Side-chain requirements of a minibinder against Paenibacillus translation initiation factor 2

The target, from Paenibacillus translation initiation factor 2, had the sequence: MNKNNKRNSREIQIAKIALIGATIATIGDGIAAYAAALTLDLLENPETETRNAQSSELKTAQAQIDYYINELIQVRNSL

The starting design was a 94-residue minibinder: SKELFKEAKKVMSTSMDGSLRKLERAKNKAEKAVEESGDDDAARDLKDIIKDLKKVLENIIKDLKKELKSIKSPRRRILVKMLITFFEDAKDIL

Co-folded model of the target and the binder:
């Protein structure tokens, strides 16, 4: 039986990194899609209400992005 | 206009579906690699990684649901709900 434990360990580590990376990419894709859709909606509604919502939602999006980045760094560091 | 918002939702949904398919393929490849190895420690390690990834998604979902409470615009509430559903789907894939 020719079982290469070193090759299997490398393949498993590559697969773990790929899954973490895919999850990070998925989160980023969701945020980017939301930001693009929000930007289009803001262009339609440039009034005062849109301006107030724009300021609040932009600051919230920035905080959420920072939070997600920190959470993902923790996951990466667990490797 | 109503048609621009409809298009924004469609583009958002299409991008999200593609991302979910990529995530599913990555999850399946990782599980297959661990299963073929026969390594019980590797399997346990993968389960722990997935648990941590799910926790990140849970926290994101929780924060988005909290933010949704303060959003008054019906269109923006729809977009935030779509994002929440997307992350719930991602968590279910993992």
């Amino acid at each position: 039986m020719n079982k290469n434990n070193k090759r299997n360990s490398r393949e498993i580590q590559i697969a773990k990194i790929a899954l973490i990376g895919a999850t990070i990419a998925t989160i980023g894709d969701g945020i980017a899609a939301y930001a693009a859709a929000l930007t289009l909606d803001l262009l339609e509604n440039p009034e005062t209400e849109t301006r107030n919502a724009q300021s609040s939602e932009l600051k919230t999006a920035q905080a959420q992005i920072d939070y997600y980045i920190n959470e993902l760094i923790q996951v990466r560091n667990s490797l | 206009s109503k048609e621009l918002f409809k298009e924004a939702k469609k583009v958002m949904s299409t991008s999200m579906d593609g991302s979910l398919r990529k995530l599913e393929r990555a999850k399946n490849k990782a599980e297959k690699a661990v299963e073929e190895s026969g390594d019980d420690d590797a399997a346990r390690d993968l389960k722990d990684i997935i648990k941590d990834l799910k926790k990140v998604l849970e926290n994101i979902i929780k924060d988005l649901k909290k933010e949704l409470k303060s959003i008054k615009s019906p269109r923006r509430r729809i977009l935030v709900k779509m994002l929440i559903t997307f992350f719930e789907d991602a968590k279910d894939i993992l």

The site was helical and largely nonpolar. The binder's three helices covered a strip running through target Leu19, Ile27, Tyr34 and Ala37, with target Lys16 toward one end and target Asp41 and Glu44 at the other. All structures and outcomes below were computational predictions, not laboratory measurements. Each mutant was built on, and compared with, the best binder so far, termed the incumbent.

The mutant p.Asp45Met + p.Leu53Phe + p.Arg76His was a poorer predicted binder than the starting design. Binder positions 45 and 76 lost their salt bridges to target Lys16 and Asp41, respectively. The wider nonpolar reach of binder Phe53 and a hydrogen bond from binder His76 to target Tyr34 apparently did not compensate.

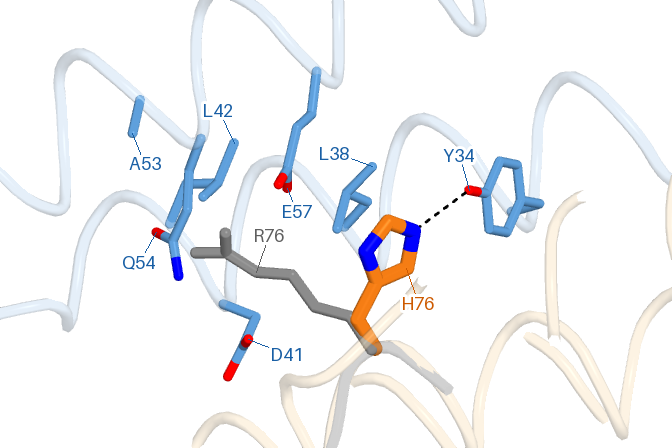
The mutation p.Arg76His, with the old side chain in gray, the new in orange and target residues, including Tyr34, Leu38 and Asp41, in blue. These views use one predicted model apiece and draw its polar contacts as dashes; the text follows the consensus of the predictions, so the two can differ.

Computed binding went down with p.Leu23Val + p.Leu57Phe + p.Leu94Val. Binder Leu23 had rested against target Ala22 and Thr23, which the shorter valine scarcely reached. Binder Phe57 added contact with target Thr23, but neighbouring packing on target Leu19 and Ile20 disappeared, suggesting a looser fit.

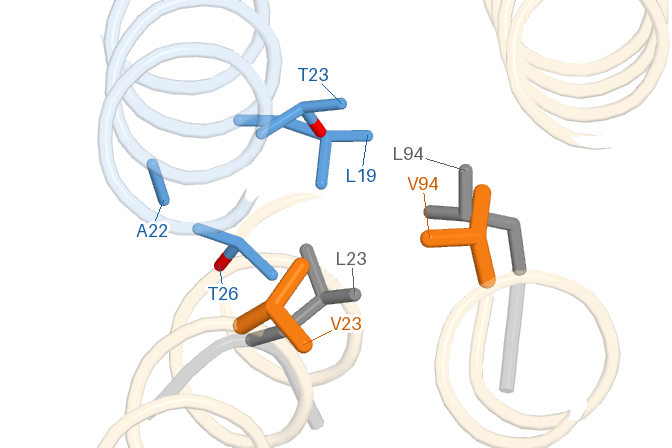
The mutations p.Leu23Val + p.Leu94Val beside target Leu19, Ala22, Thr23 and Thr26.

The combination p.Ala33Leu + p.Asn59Asp + p.Ala90Lys was inferior by the score. Binder Leu33 reached target Glu11 and binder Lys90 hydrogen-bonded to target Thr26, whereas binder Ala30 left target Leu19. These contacts, mostly gains, did not explain the decline.

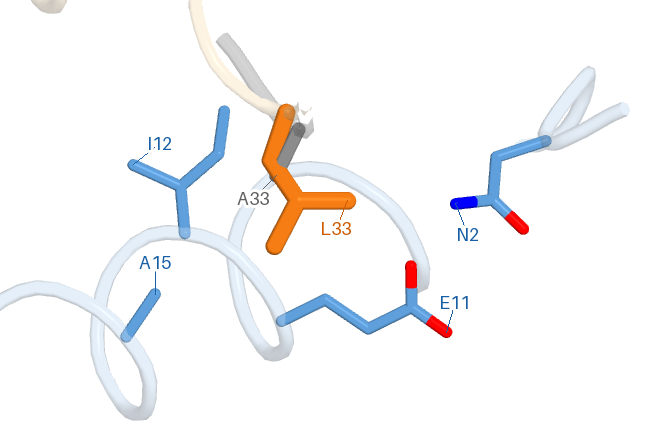
The mutation p.Ala33Leu near target Glu11, Ile12 and Ala15.

With p.Ala8Gln + p.Leu83Ile + p.Phe86Lys, predicted binding was essentially unchanged, and the starting design stayed. Binder Phe86 had lain on target Thr26 and Gly30, while lysine found no lasting partner, so the phenyl ring appeared dispensable.

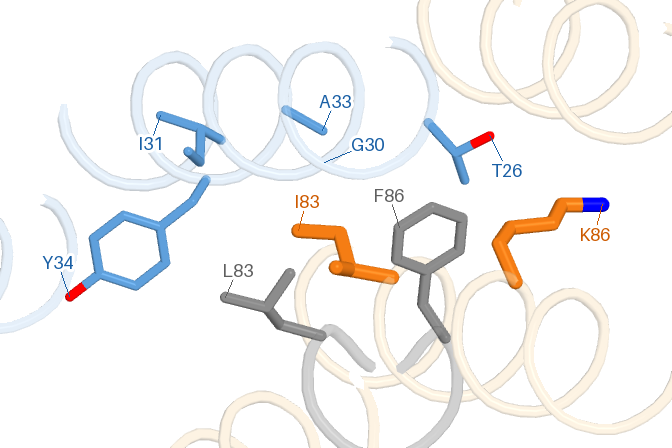
The mutations p.Leu83Ile + p.Phe86Lys with target Thr26, Gly30, Ala33 and Tyr34.

The mutant p.Lys2Ser + p.Arg75His + p.Phe87Tyr was predicted to strengthen binding and became the incumbent. Binder Tyr87 kept the ring contact with target Ile27 and added a hydrogen bond to that residue's backbone. Binder His75 traded salt bridges with target Asp41 and Glu44 for a hydrogen bond and packing with the former, while binder position 2 remained peripheral. The added hydroxyl was a plausible, though not isolated, source of the gain.

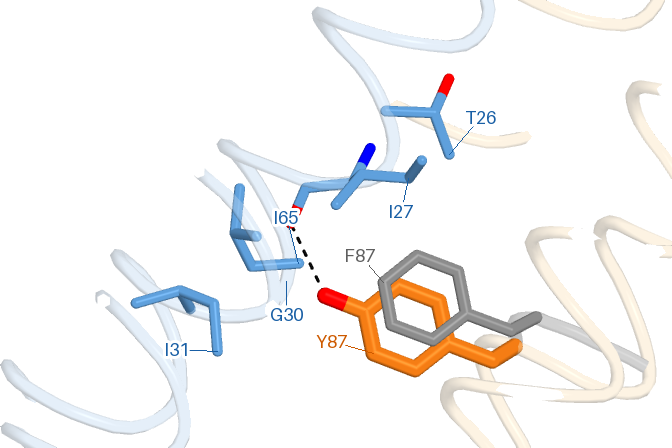
The mutation p.Phe87Tyr among target Ile27, Gly30, Ile31 and Ile65.

On this background, p.Leu53Ala + p.Arg76Tyr + p.Leu79Phe was expected to reduce affinity. Binder Tyr76 hydrogen-bonded to target Glu57, and binder Phe79 extended to target Asp41. Alanine, however, gave up the packing of binder Leu53 on target Ile20 and Thr23, perhaps leaving a gap that outweighed these additions.

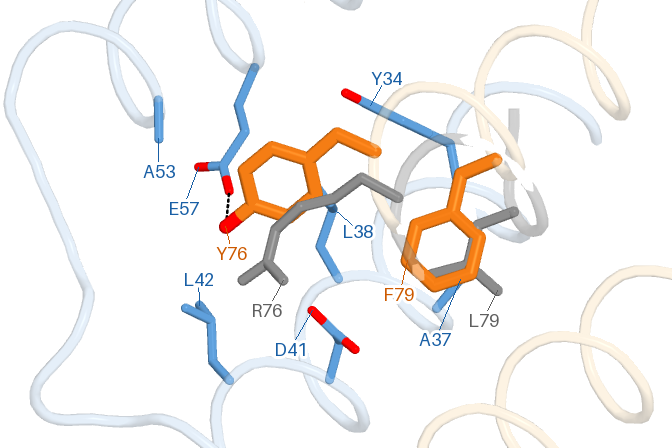
The mutations p.Arg76Tyr + p.Leu79Phe near target Tyr34, Leu38, Asp41 and Glu57.

Computed binding went up sharply with p.Val56Thr + p.His75Arg + p.Phe86His, and all three mutations were carried forward. Restored binder Arg75 again bridged to target Asp41 and Glu44, and binder His86 replaced nonpolar packing with a hydrogen bond to the backbone of target Thr26. Binder Thr56, similar in shape to valine, stayed against target Tyr68 and Leu72. Better polar pairing probably contributed, although the individual effects could not be separated.

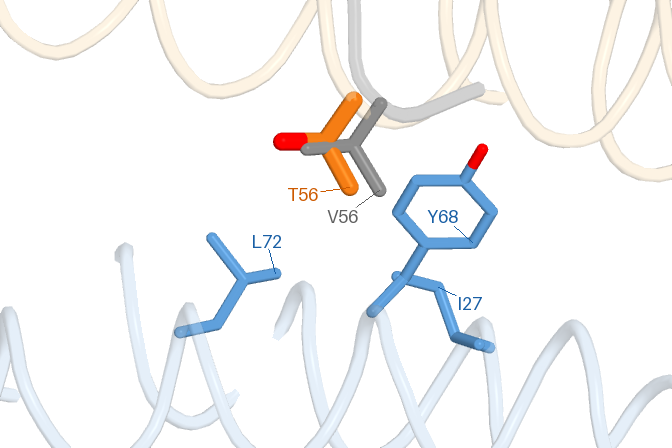
The mutation p.Val56Thr beside target Ile27, Tyr68 and Leu72.

Against the new incumbent, p.Leu53Gly + p.Arg75His + p.Thr85Ser was a far poorer predicted binder. Glycine removed the side chain that had joined target Leu19, Thr23 and Leu72, and it also tends to destabilize helices. The salt bridges of binder Arg75 vanished too, but histidine had appeared there in an improved mutant, making glycine the likelier cause.

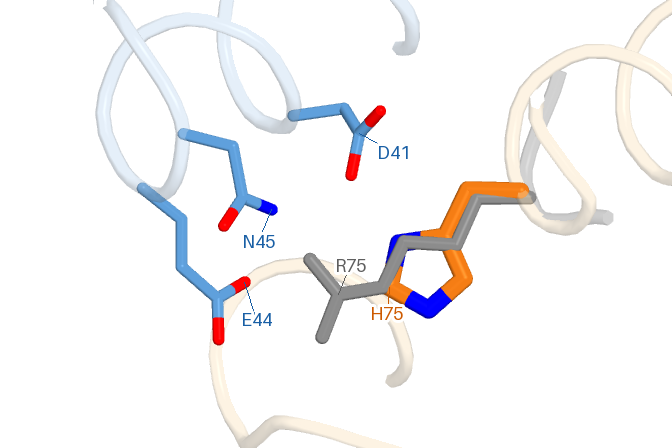
The mutation p.Arg75His with target Asp41, Glu44 and Asn45.

The set p.Leu23Phe + p.Leu79Ile + p.Tyr87Asp was predicted to weaken binding greatly. Binder Tyr87 had hydrogen-bonded to the target backbone at Ile27 and Ile31 and leaned on target Ile27 and Ile65. Aspartate, short and charged, kept none of this and presumably suited the nonpolar surroundings badly. Binder Ile79 also fell short of target Leu38.

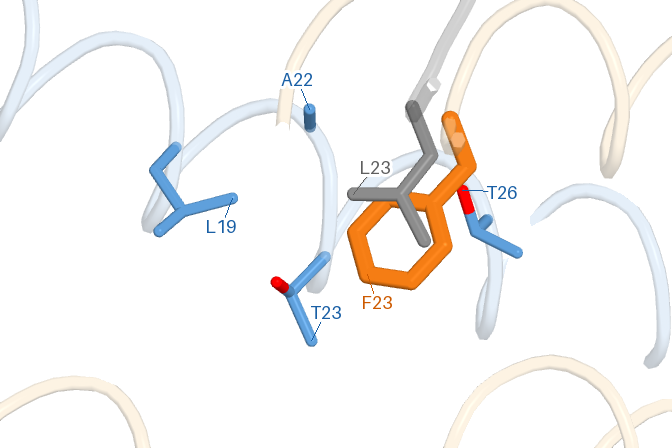
The mutation p.Leu23Phe near target Ala22, Thr23 and Thr26.

A large reduction in affinity was expected for p.Ala8Phe + p.Leu64Ser + p.His86Phe. Binder position 86 returned to packing and lost its hydrogen bond to target Thr26. The bulky binder Phe8 added target Ala36, but binder Met12 and Met16 lost target Tyr34 and Gly30, respectively, as though the ring had disturbed the seating of the first helix.

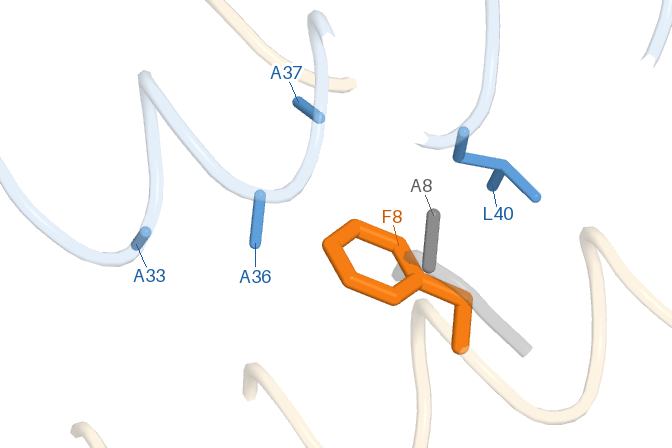
The mutation p.Ala8Phe among target Ala33, Ala36, Ala37 and Leu40.

By the score, p.Ser1Ala + p.Lys29Pro + p.Leu79Gln was markedly inferior. Binder Leu79 had covered target Tyr34, Ala37 and Leu38, of which the polar glutamine retained only Ala37. Proline replaced a marginal contact residue but may have distorted the binder's first helix.

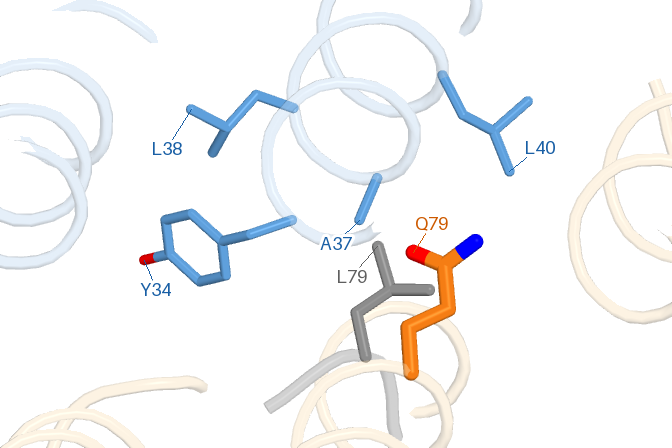
The mutation p.Leu79Gln beside target Tyr34, Ala37 and Leu38.

For p.Ser37Ala + p.Asp45Tyr + p.Ile50Leu, computed binding went down steeply. Binder Tyr45 lay against target Lys16 but could not reproduce the aspartate's salt bridge, and binder Leu50 only grazed target Leu19, where isoleucine had packed. Both charge and side-chain shape may have mattered.

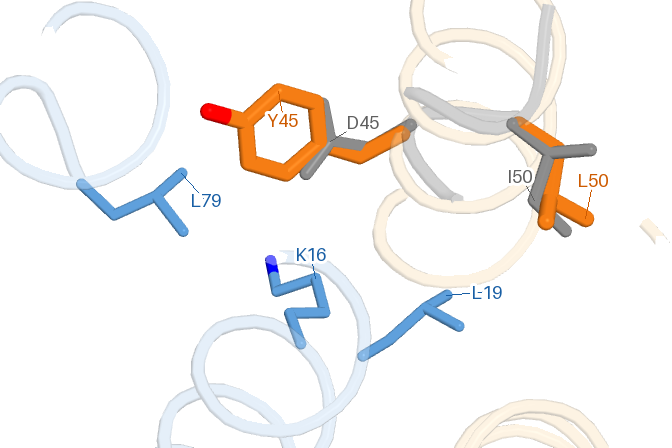
The mutations p.Asp45Tyr + p.Ile50Leu with target Lys16, Leu19 and Leu79.

The mutant p.Thr56Ile + p.Arg75His + p.Val80Thr was a much poorer predicted binder. Binder Ile56 lost the threonine's packing on target Tyr68 and Leu72, and binder His75 again lacked the salt bridges. Binder Thr80 exchanged nonpolar contact with target Tyr34 for a hydrogen bond, so the cost may have been spread across all three positions.

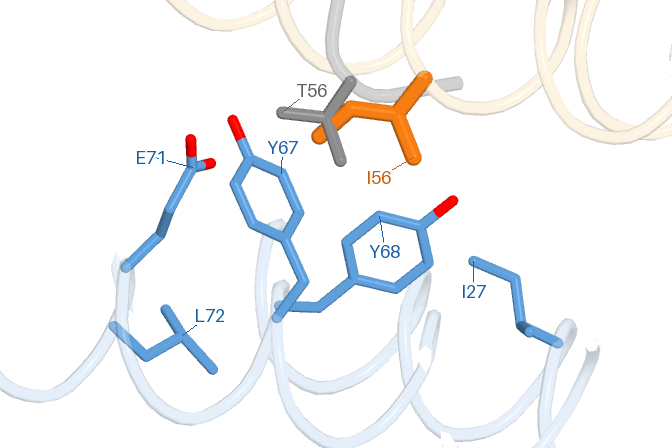
The mutation p.Thr56Ile near target Tyr67, Tyr68, Glu71 and Leu72.

Introducing p.Ser1Thr + p.Leu53Ile + p.Leu79Arg was expected to reduce affinity substantially. Binder Arg79 formed salt bridges with target Asp41 and Glu57, yet the binder as a whole shifted: its Leu4 left target Glu44, and its Ile53 missed target Leu72. The new charge pairs seemingly came at the expense of the existing fit.

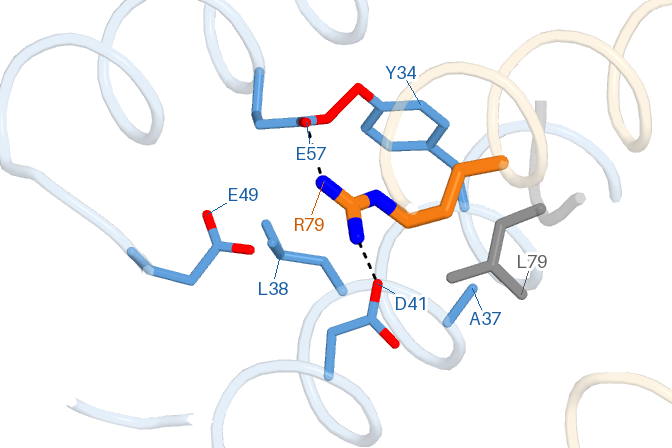
The mutation p.Leu79Arg among target Tyr34, Leu38, Asp41 and Glu57.

Weaker binding was predicted for p.Asn59Gly + p.Asp63Leu + p.Arg76Ile. Binder Ile76 kept target Leu38 but lost the arginine's contact with target Gln54 and its salt bridge to target Glu57. Target Tyr68 lost both the packing of binder Asn59 and the hydrogen bond from binder Asp63, suggesting that this region preferred polar partners.

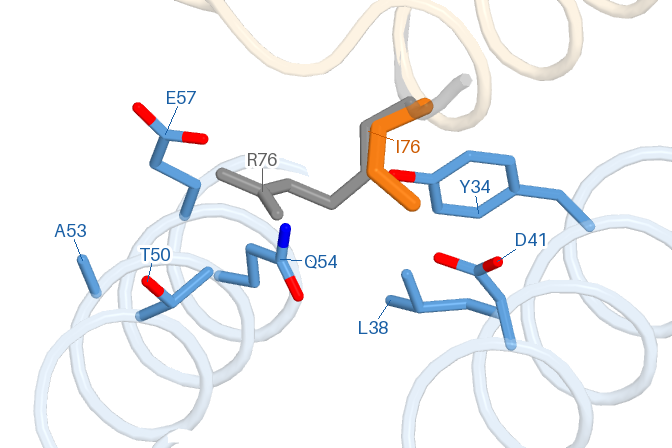
The mutation p.Arg76Ile beside target Leu38, Gln54 and Glu57.

The combination p.Leu23Ser + p.Thr56Ile + p.Leu57Ile was far inferior by the score. Binder Ser23 hydrogen-bonded to target Thr26 and the backbone of target Ala22, in place of the leucine's packing. Binder Ile56 lost target Tyr68, and binder Ile57 only brushed target Ile27. The hydrogen bonds probably could not repay the lost nonpolar contact.

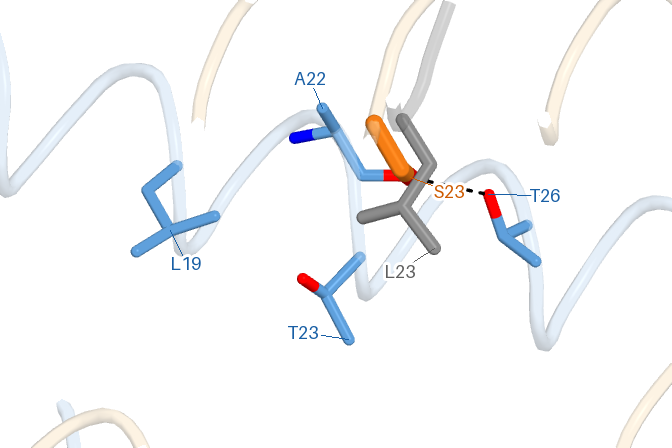
The mutation p.Leu23Ser with target Ala22, Thr23 and Thr26.

With p.Leu4Asn + p.Leu53Gln + p.Leu79Val, computed binding went far down. Binder Gln53 hydrogen-bonded to target Thr23 but abandoned target Leu19 and Leu72, and binder Val79 no longer reached target Leu38. Since binder Asn4 still engaged target Glu44, the lost leucine-to-leucine packing seemed the likelier explanation.

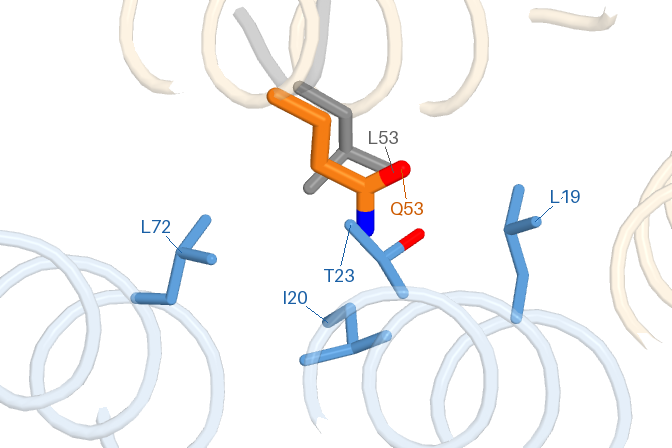
The mutation p.Leu53Gln among target Leu19, Ile20, Thr23 and Leu72.

The mutant p.Lys22Val + p.Leu23Ile + p.Glu67Met was comparable by the score and was not adopted. Binder Ile23 held target Thr23 but not Ala22, while binder Met67 spread from target Thr60 onto Glu57 and Ala61. Gains and losses may have balanced.

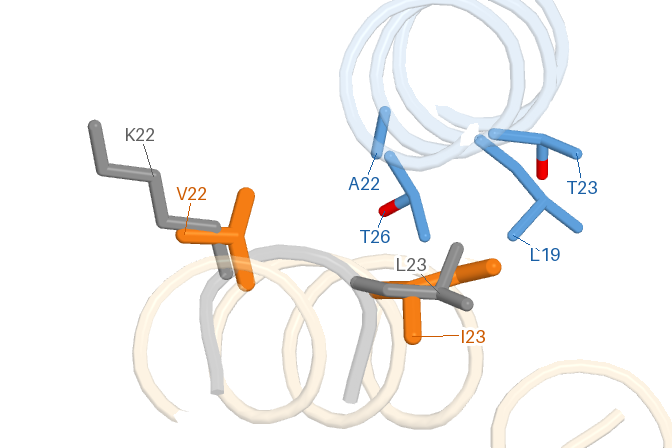
The mutations p.Lys22Val + p.Leu23Ile near target Leu19, Ala22 and Thr23.

The best design overall was therefore p.Lys2Ser + p.Val56Thr + p.Phe86His + p.Phe87Tyr, a far better predicted binder than the start, with a confidently modelled interface. Its sequence was: SSELFKEAKKVMSTSMDGSLRKLERAKNKAEKAVEESGDDDAARDLKDIIKDLKKTLENIIKDLKKELKSIKSPRRRILVKMLITHYEDAKDIL

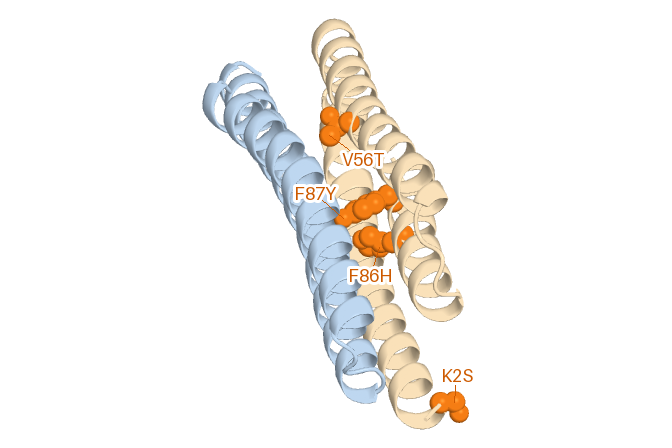
The final complex, with the target in pale blue, the binder in pale orange and side chains differing from the start as orange spheres.

Because mutations always came in groups, preferences at single positions remained inferences. Along the nonpolar strip, the predictions favored binder Leu53 against target Leu19, Thr23 and Leu72, binder Leu57 against target Ile27, and binder Leu79 against target Tyr34, Ala37 and Leu38. Every mutant replacing one of these leucines fared worse, whereas binder position 23 tolerated isoleucine. Rings able to hydrogen-bond to the target backbone, binder His86 and Tyr87, were favored near target Thr26 and Ile27, as was the compact binder Thr56 beside target Tyr68.

At the charged ends, the predictions favored binder Asp45 opposite target Lys16, binder Arg76 opposite target Glu57 and, less certainly, binder Arg75 opposite target Asp41 and Glu44. They argued against putting glycine or proline in the helices, removing these charge pairs, and trading a fitted leucine for a smaller, aromatic or polar side chain, even one that made new contacts.